Fitting a helical minibinder to a mannose transporter subunit

The site on subunit IIA of the PTS mannose transporter from Amedibacillus dolichus posed a problem of mixed chemistry. Its helices and loops set prolines and leucines, which offer nonpolar surface, among serines, glutamates and exposed backbone groups, which need water or a polar partner. An 81-residue minibinder had to cover the first kind without stranding the second. Every structure and binding effect described here was predicted by computation, and none was measured.

Target sequence: MNKEIVICTHGKFGEELVHSAEMIVGPMKNIKVFSLLPAVDPFTYRSQVEQYISSKPETGFLCMTDLYGGTPSNVLASLIPLGNIHVITGLNLAMLIEVYSQLDYKEIKDLADCALKILKLSGYNVNEELTKMMKKKEG

Starting binder: NEELKEKINRIREGVKIFLEGIKELPREERIELLEMAIDAMENRLSYYESKYEEEPDEDTKKIIETVKEQIEILKKELEKQ

Co-folded model of the target and the binder:
Amino acid sequence: MNKEIVICTHGKFGEELVHSAEMIVGPMKNIKVFSLLPAVDPFTYRSQVEQYISSKPETGFLCMTDLYGGTPSNVLASLIPLGNIHVITGLNLAMLIEVYSQLDYKEIKDLADCALKILKLSGYNVNEELTKMMKKKEG
Amino acid sequence: NEELKEKINRIREGVKIFLEGIKELPREERIELLEMAIDAMENRLSYYESKYEEEPDEDTKKIIETVKEQIEILKKELEKQ
Repeated sequence: MNKEIVICTHGKFGEELVHSAEMIVGPMKNIKVFSLLPAVDPFTYRSQVEQYISSKPETGFLCMTDLYGGTPSNVLASLIPLGNIHVITGLNLAMLIEVYSQLDYKEIKDLADCALKILKLSGYNVNEELTKMMKKKEG
Repeated sequence: NEELKEKINRIREGVKIFLEGIKELPREERIELLEMAIDAMENRLSYYESKYEEEPDEDTKKIIETVKEQIEILKKELEKQ
């Protein structure tokens, strides 16, 4: 089954996140971004997302979005009945890079689980991490 | 065939997950999501119906039957709201 990443965000967050990821891992393929801009009517936004996903019924989609319960999230949730998508929230750079690296090797459901694990593990308090290193050297 | 059975199961499971997920939402939000889901599924039905017209086959026919069945489940749920 062919697999793609769909990114739906408030504003250009998703678009710029892909650009940042490409600085790190090189050109990326099989990613489609839908930015909800201030002037875009929500029904128009939904139509664009639905048309893209509906045009590829034999493709599995990992759909990544920013905030749970926002317009992009709800649009994607309404497409779950189609049976070829999984939707996750909390999109960040680490999640995108990890999902992209595994896209060809994992089923969509497993990709979603992997991304959410990365979300939970990707944040650090750098001051605290450096303090731990200093105490380890003294002790 | 196993690929057909998996595809049918994914459609049925998708509707089941969606219906379970909207139960905790306010009534107005449940209605909106149901209407959006029905529209999406009717568009998917139209896709498979066109595919069948161009190239009839039994697998496509079974998918059409499943999608119609799931649309009726969604419509019944909308009527309950």

The binder met the target through its first and second helices. Each design introduced substitutions into the parent sequence, the best binder up to that point, and was compared with it.

The first design was I17L+R44E. Binder I17, in helix 1, had only grazed target I80, while R44, in helix 2, lay against target P57 and L82. Predicted affinity was severely compromised. L17 found no stable partner, and although E44 still touched P57 and L82, binder K7 traded its salt bridge with target E58 for a hydrogen bond to the P57 backbone. A carboxylate on a nonpolar patch near E58 was a plausible liability, though I17L may have contributed.

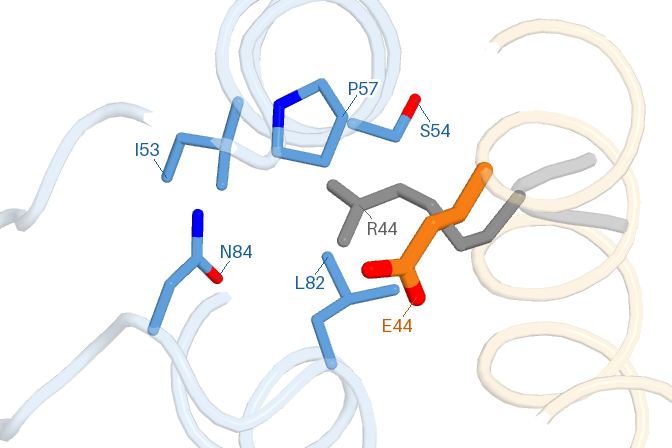
R44E beside target P57 and L82, with the old side chain gray, the new one orange and target residues blue. Dashes in these pictures mark polar contacts in a single prediction; only those that persist from model to model count as bonds in the text.

L33I+A40I changed two helix 2 residues, L33 resting on target N74 and A40 on target E50 and L82. Introduced into the binder, the pair gave a far weaker computed affinity. I33 shifted to target A77 and S78, I40 reached S78 and L79 as well, and binder M36 lost target V75. Beta-branched side chains may have crowded a close helix contact.

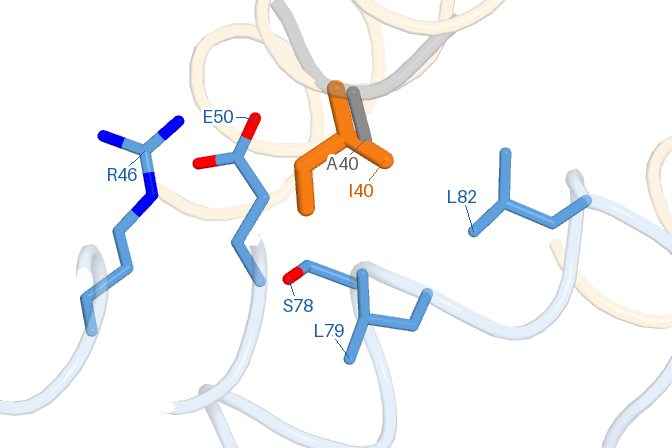
A40I among target R46, E50, S78, L79 and L82.

In K7Y+I17A+A37R+Y48Q, binder K7 and Y48 had both engaged target E58, by salt bridge and hydrogen bond respectively. I17 had brushed target I80, and A37 target S78 and P81. The variant sharply reduced predicted binding, and could not be placed reliably on the target. Disturbing both E58 partners or forcing arginine into an alanine's space might have been responsible, but there were no trustworthy contacts to inspect.

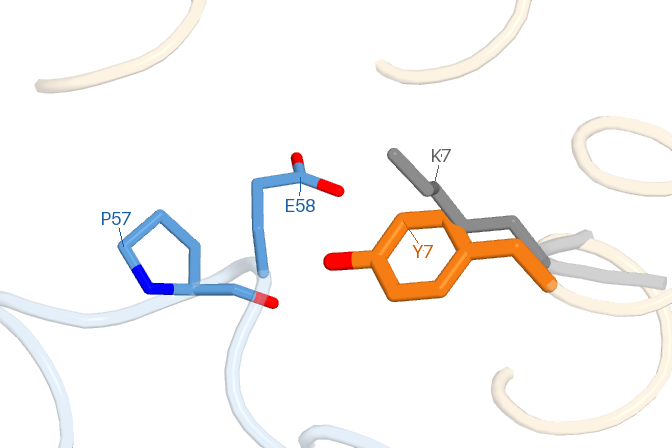
K7Y near target P57 and E58, with the variant laid onto the earlier design's pose.

R44K returned to the arginine over target P57 and L82. For this substitution, modelled binding was lower. The lysine kept L82 and hydrogen-bonded to its backbone, but left P57. Preserving the charge was apparently no substitute for covering the proline.

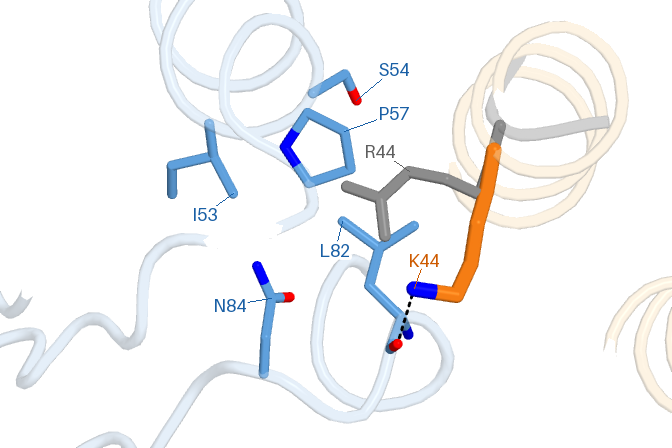
R44K with target S54, P57, L82 and N84.

F18H+Y48N replaced the helix 1 phenylalanine spanning target A77, S78 and P81, and the tyrosine bonded to target E58. Predicted affinity was compromised. H18 retained only P81, and N48 had no persistent contact. Binder I17 settled on target I80 and binder K51 paired with E58, but these gains probably could not repay the lost aromatic surface.

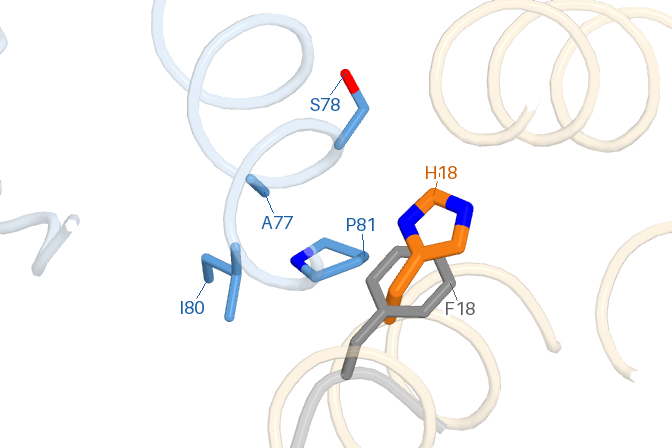
F18H facing target A77, S78, I80 and P81.

N43K+Y47V altered successive turns of helix 2, where N43 hydrogen-bonded to target E50 and Y47 leaned on target P57. Together they improved computed affinity, and this became the parent sequence. K43 formed a salt bridge with E50, and V47 touched target S55 as well as P57. The backbone of binder A40 bonded to E50, and binder R44 to the backbone of target I53 and S54, suggesting that the helix had seated more closely.

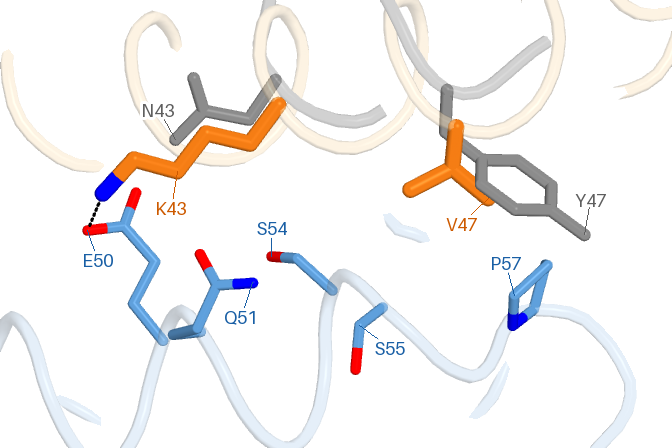
Y47V and N43K along target E50, S54, S55 and P57.

Next came I11R+G14S+L33F+K43R. In helix 1, I11 had skimmed target P81, L82 and G83, and G14 target I80 and P81; L33 sat on target N74, and K43 paired with target E50. The variant greatly reduced predicted binding. Yet R11 bonded to the L82 backbone, S14 pressed on I80 and P81, F33 added target A77 and S78, and R43 kept the salt bridge while reaching target Q51 and S54. Meanwhile binder R10 lost target G83, M36 lost target V75, and the A40 backbone bond disappeared. The added bulk may have pried the surfaces apart.

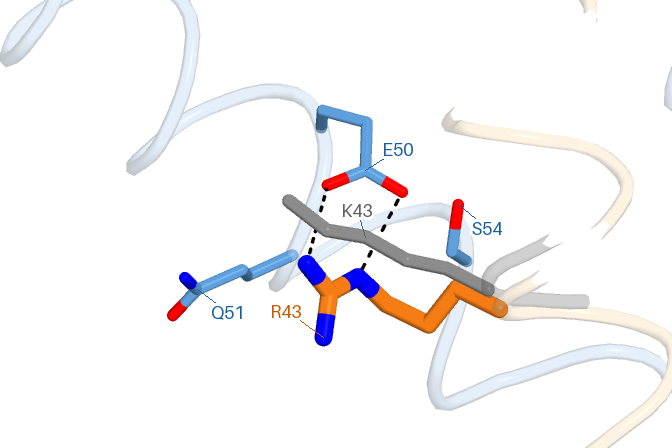
K43R next to target E50, Q51 and S54.

K43N restored asparagine in place of the lysine paired with target E50. For this design, modelled binding was steady, and the parent kept K43. N43 lay against E50 and hydrogen-bonded to it, so the salt bridge seemed dispensable. Because this design differed from the start only by Y47V, it pointed to the valine as the main source of the earlier gain.

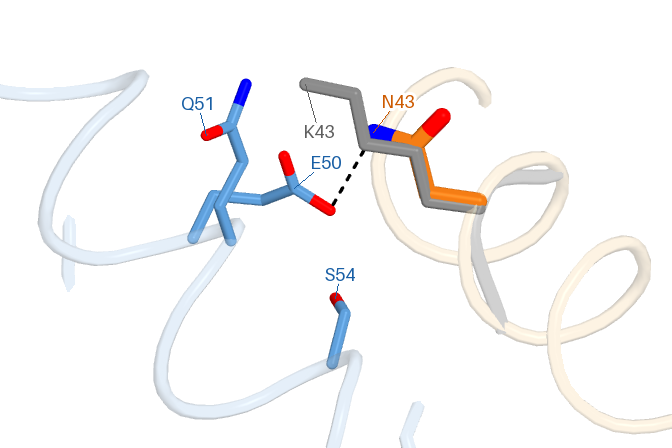
K43N opposite target E50, Q51 and S54.

M41W enlarged the helix 2 methionine that covered target P81 and L82. Predicted affinity was badly compromised, and no dependable binding pose emerged. Most likely the rigid indole could not fit where a flexible chain had.

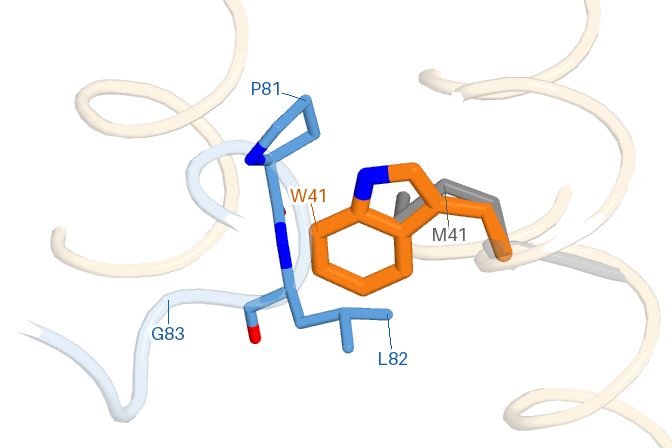
M41W near target P81, L82 and G83, with the variant superposed on the earlier design's pose.

R44M removed an arginine that by now lay on target S54, P57 and L82, and hydrogen-bonded to target N84 and the backbone of I53, S54 and L82. Introduced into the binder, it improved computed affinity and was carried forward. M44 kept just the nonpolar contacts with P57 and L82. Elsewhere, binder K7 and R10 bonded to the backbone of target P57 and G83 respectively, and binder Y48 to target E58. Arginine's hydrogen bonds may not have repaid the cost of stripping water from its charge, a cost lysine and glutamate would also face and methionine escapes.

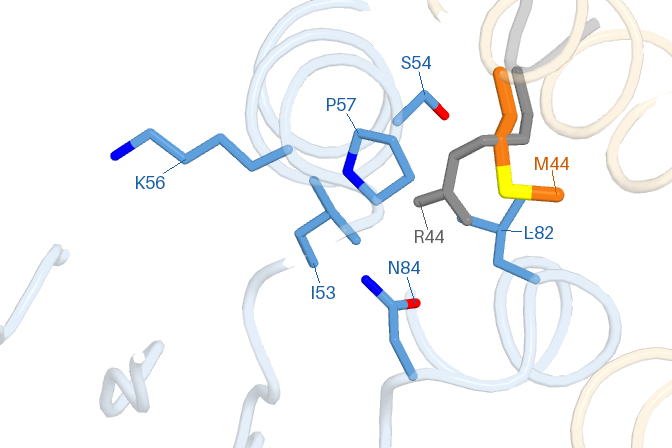
R44M amid target I53, S54, P57, L82 and N84.

V15I+V47D changed the helix 1 valine on target P81 and the helix 2 valine on target S55 and P57. The variant cut predicted binding substantially. I15 still met P81, but D47 merely brushed target S54. Binder M44 lost P57, D39 left target E50, and R10 lost its bond to target G83. Aspartate looked the likelier culprit, being a poor cover for proline, although it was not tested alone.

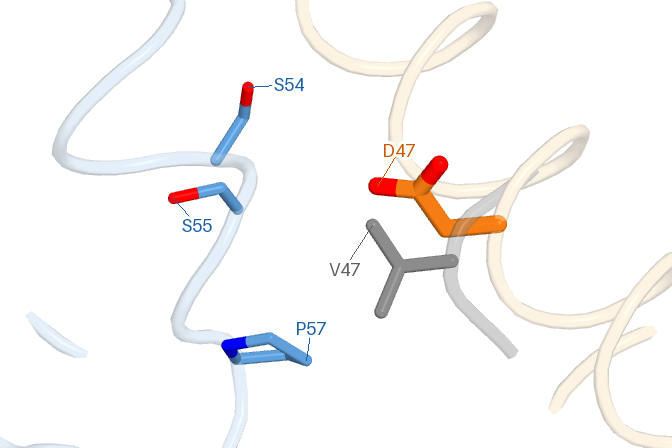
V47D by target S54, S55 and P57.

R10Q shortened the helix 1 arginine that lay on target G83 and bonded to its backbone. For R10Q, modelled binding was lower. Glutamine kept the contact without the hydrogen bond, and the salt bridge from binder K7 to target E58 also went. Arginine's reach or charge may have steadied this edge of the interface.

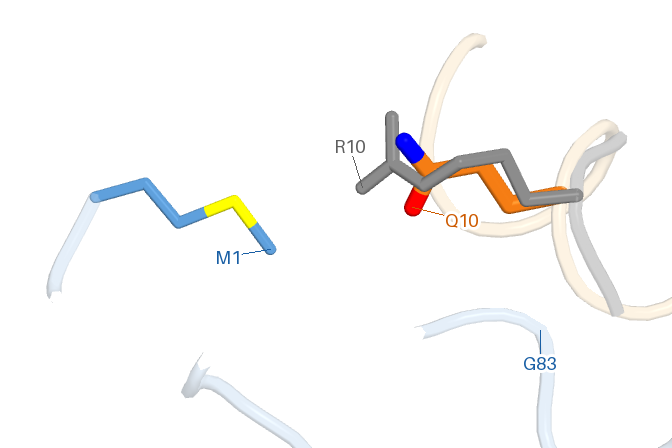
R10Q near target M1 and G83.

In I17T+Y48W+K61L+T66F, only binder Y48 had been consistently engaged, lying on target P57 and bonding to E58; I17 and the helix 3 residues K61 and T66 had no lasting target contact. Predicted affinity was improved, and all four substitutions entered the parent sequence. W48 lay across P57 and E58, T17 met target I80, and binder K51 paired with E58, while K7 lost its bond to the P57 backbone. The broad indole may have helped, but the credit could not be divided. L61 and F66 stayed off the target, so contacts did not explain any effect of theirs.

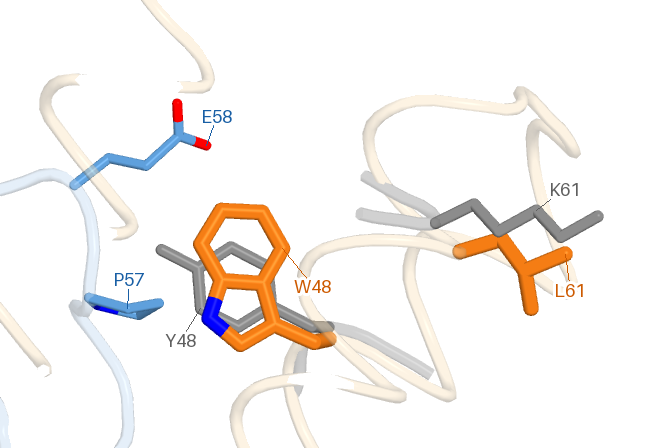
Y48W and K61L, shown with target P57 and E58.

K7I+M44R+V47Y+W48Y removed the lysine paired with target E58 and reverted three helix 2 residues that all touched target P57. The combination gave a weaker computed affinity. I7 had no regular partner, Y47 kept P57 but not target S55, and Y48 scarcely reached P57. R44 covered P57 and target L82 and bonded to the L82 backbone, while binder D39 left target E50. The loss was consistent with a poorer fit around P57 and E58.

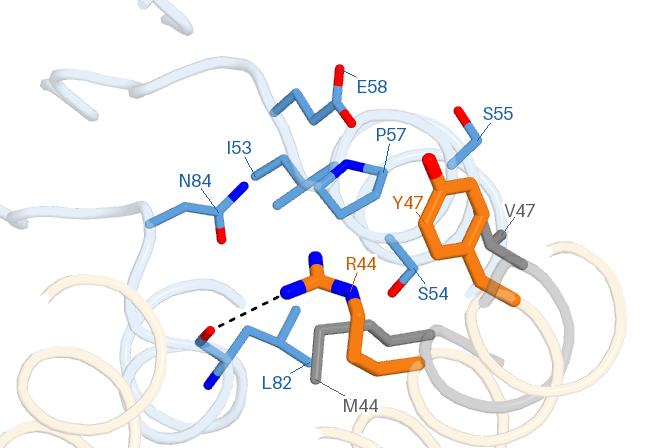
M44R and V47Y around target S55, P57, E58 and L82.

R10F put a ring in place of the arginine resting on target G83. This reduced predicted binding, although F10 also rested on G83. The contacts did not explain the difference, but with R10Q it suggested a preference for a long, basic side chain.

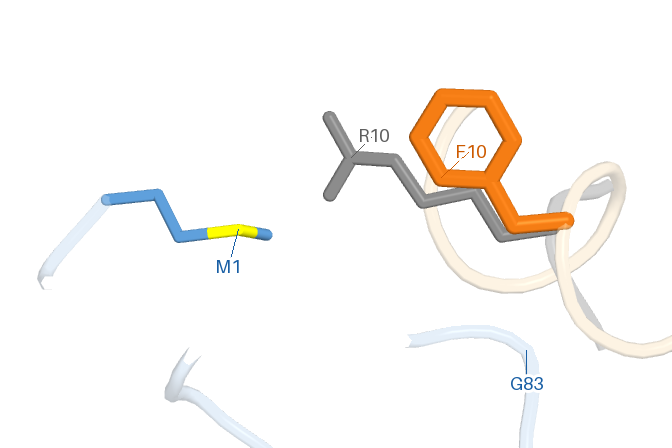
R10F alongside target M1 and G83.

L33P+D39T changed the leucine on target N74 and a helix 2 aspartate lying against the like-charged target E50. For this pair, modelled binding was essentially steady, and the parent was retained. P33 only grazed target S78, and T39 hardly met E50. Binder M36 gained target L79, while the A40 backbone lost its bond to E50. Relief of repulsion may have offset lost packing, or neither position mattered much.

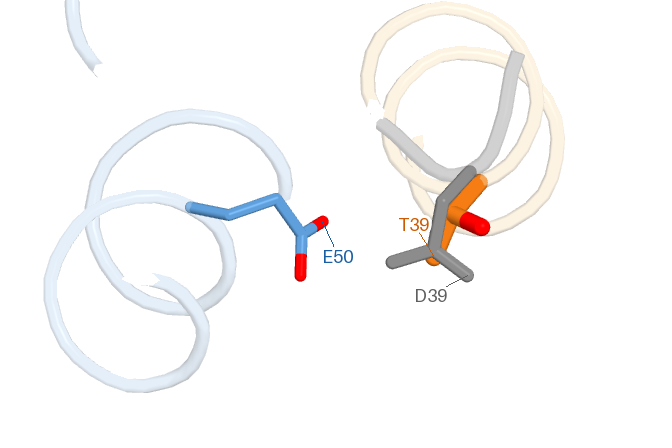
D39T beside target E50.

The best design overall carried I17T+N43K+R44M+Y47V+Y48W+K61L+T66F. It was predicted to bind far better than the start, with a confidently modelled interface.

Final binder: NEELKEKINRIREGVKTFLEGIKELPREERIELLEMAIDAMEKMLSVWESKYEEEPDEDTLKIIEFVKEQIEILKKELEKQ

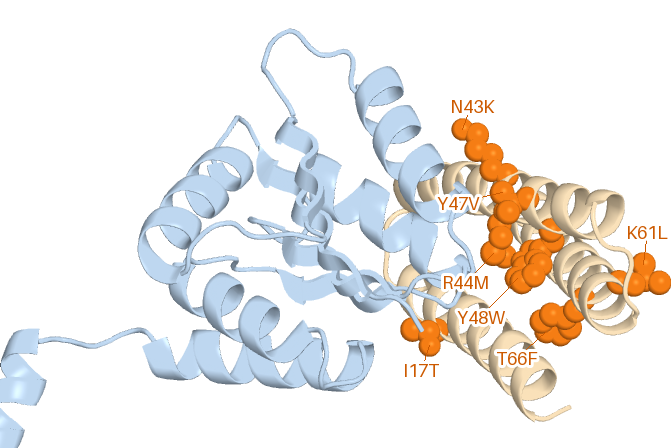
The whole final complex, with the target pale blue, the binder pale orange and side chains changed from the start as orange spheres.

The predictions favored nonpolar cover for target P57, P81 and L82. On the binder, that meant flexible methionines at 41 and 44 and a compact valine at 47, with F18 and W48 as aromatic flanks, though these two were judged only in combinations. Around this core they favored arginine at 10 by target G83, and either lysine or asparagine at 43 for target E50; the best design also offered K7 and K51 to target E58. They disfavored charge at 44 and tryptophan at 41 and, less certainly, aspartate at 47, small polar replacements at 18 and 48, and extra bulk at close-set positions such as 14, 37 and 40.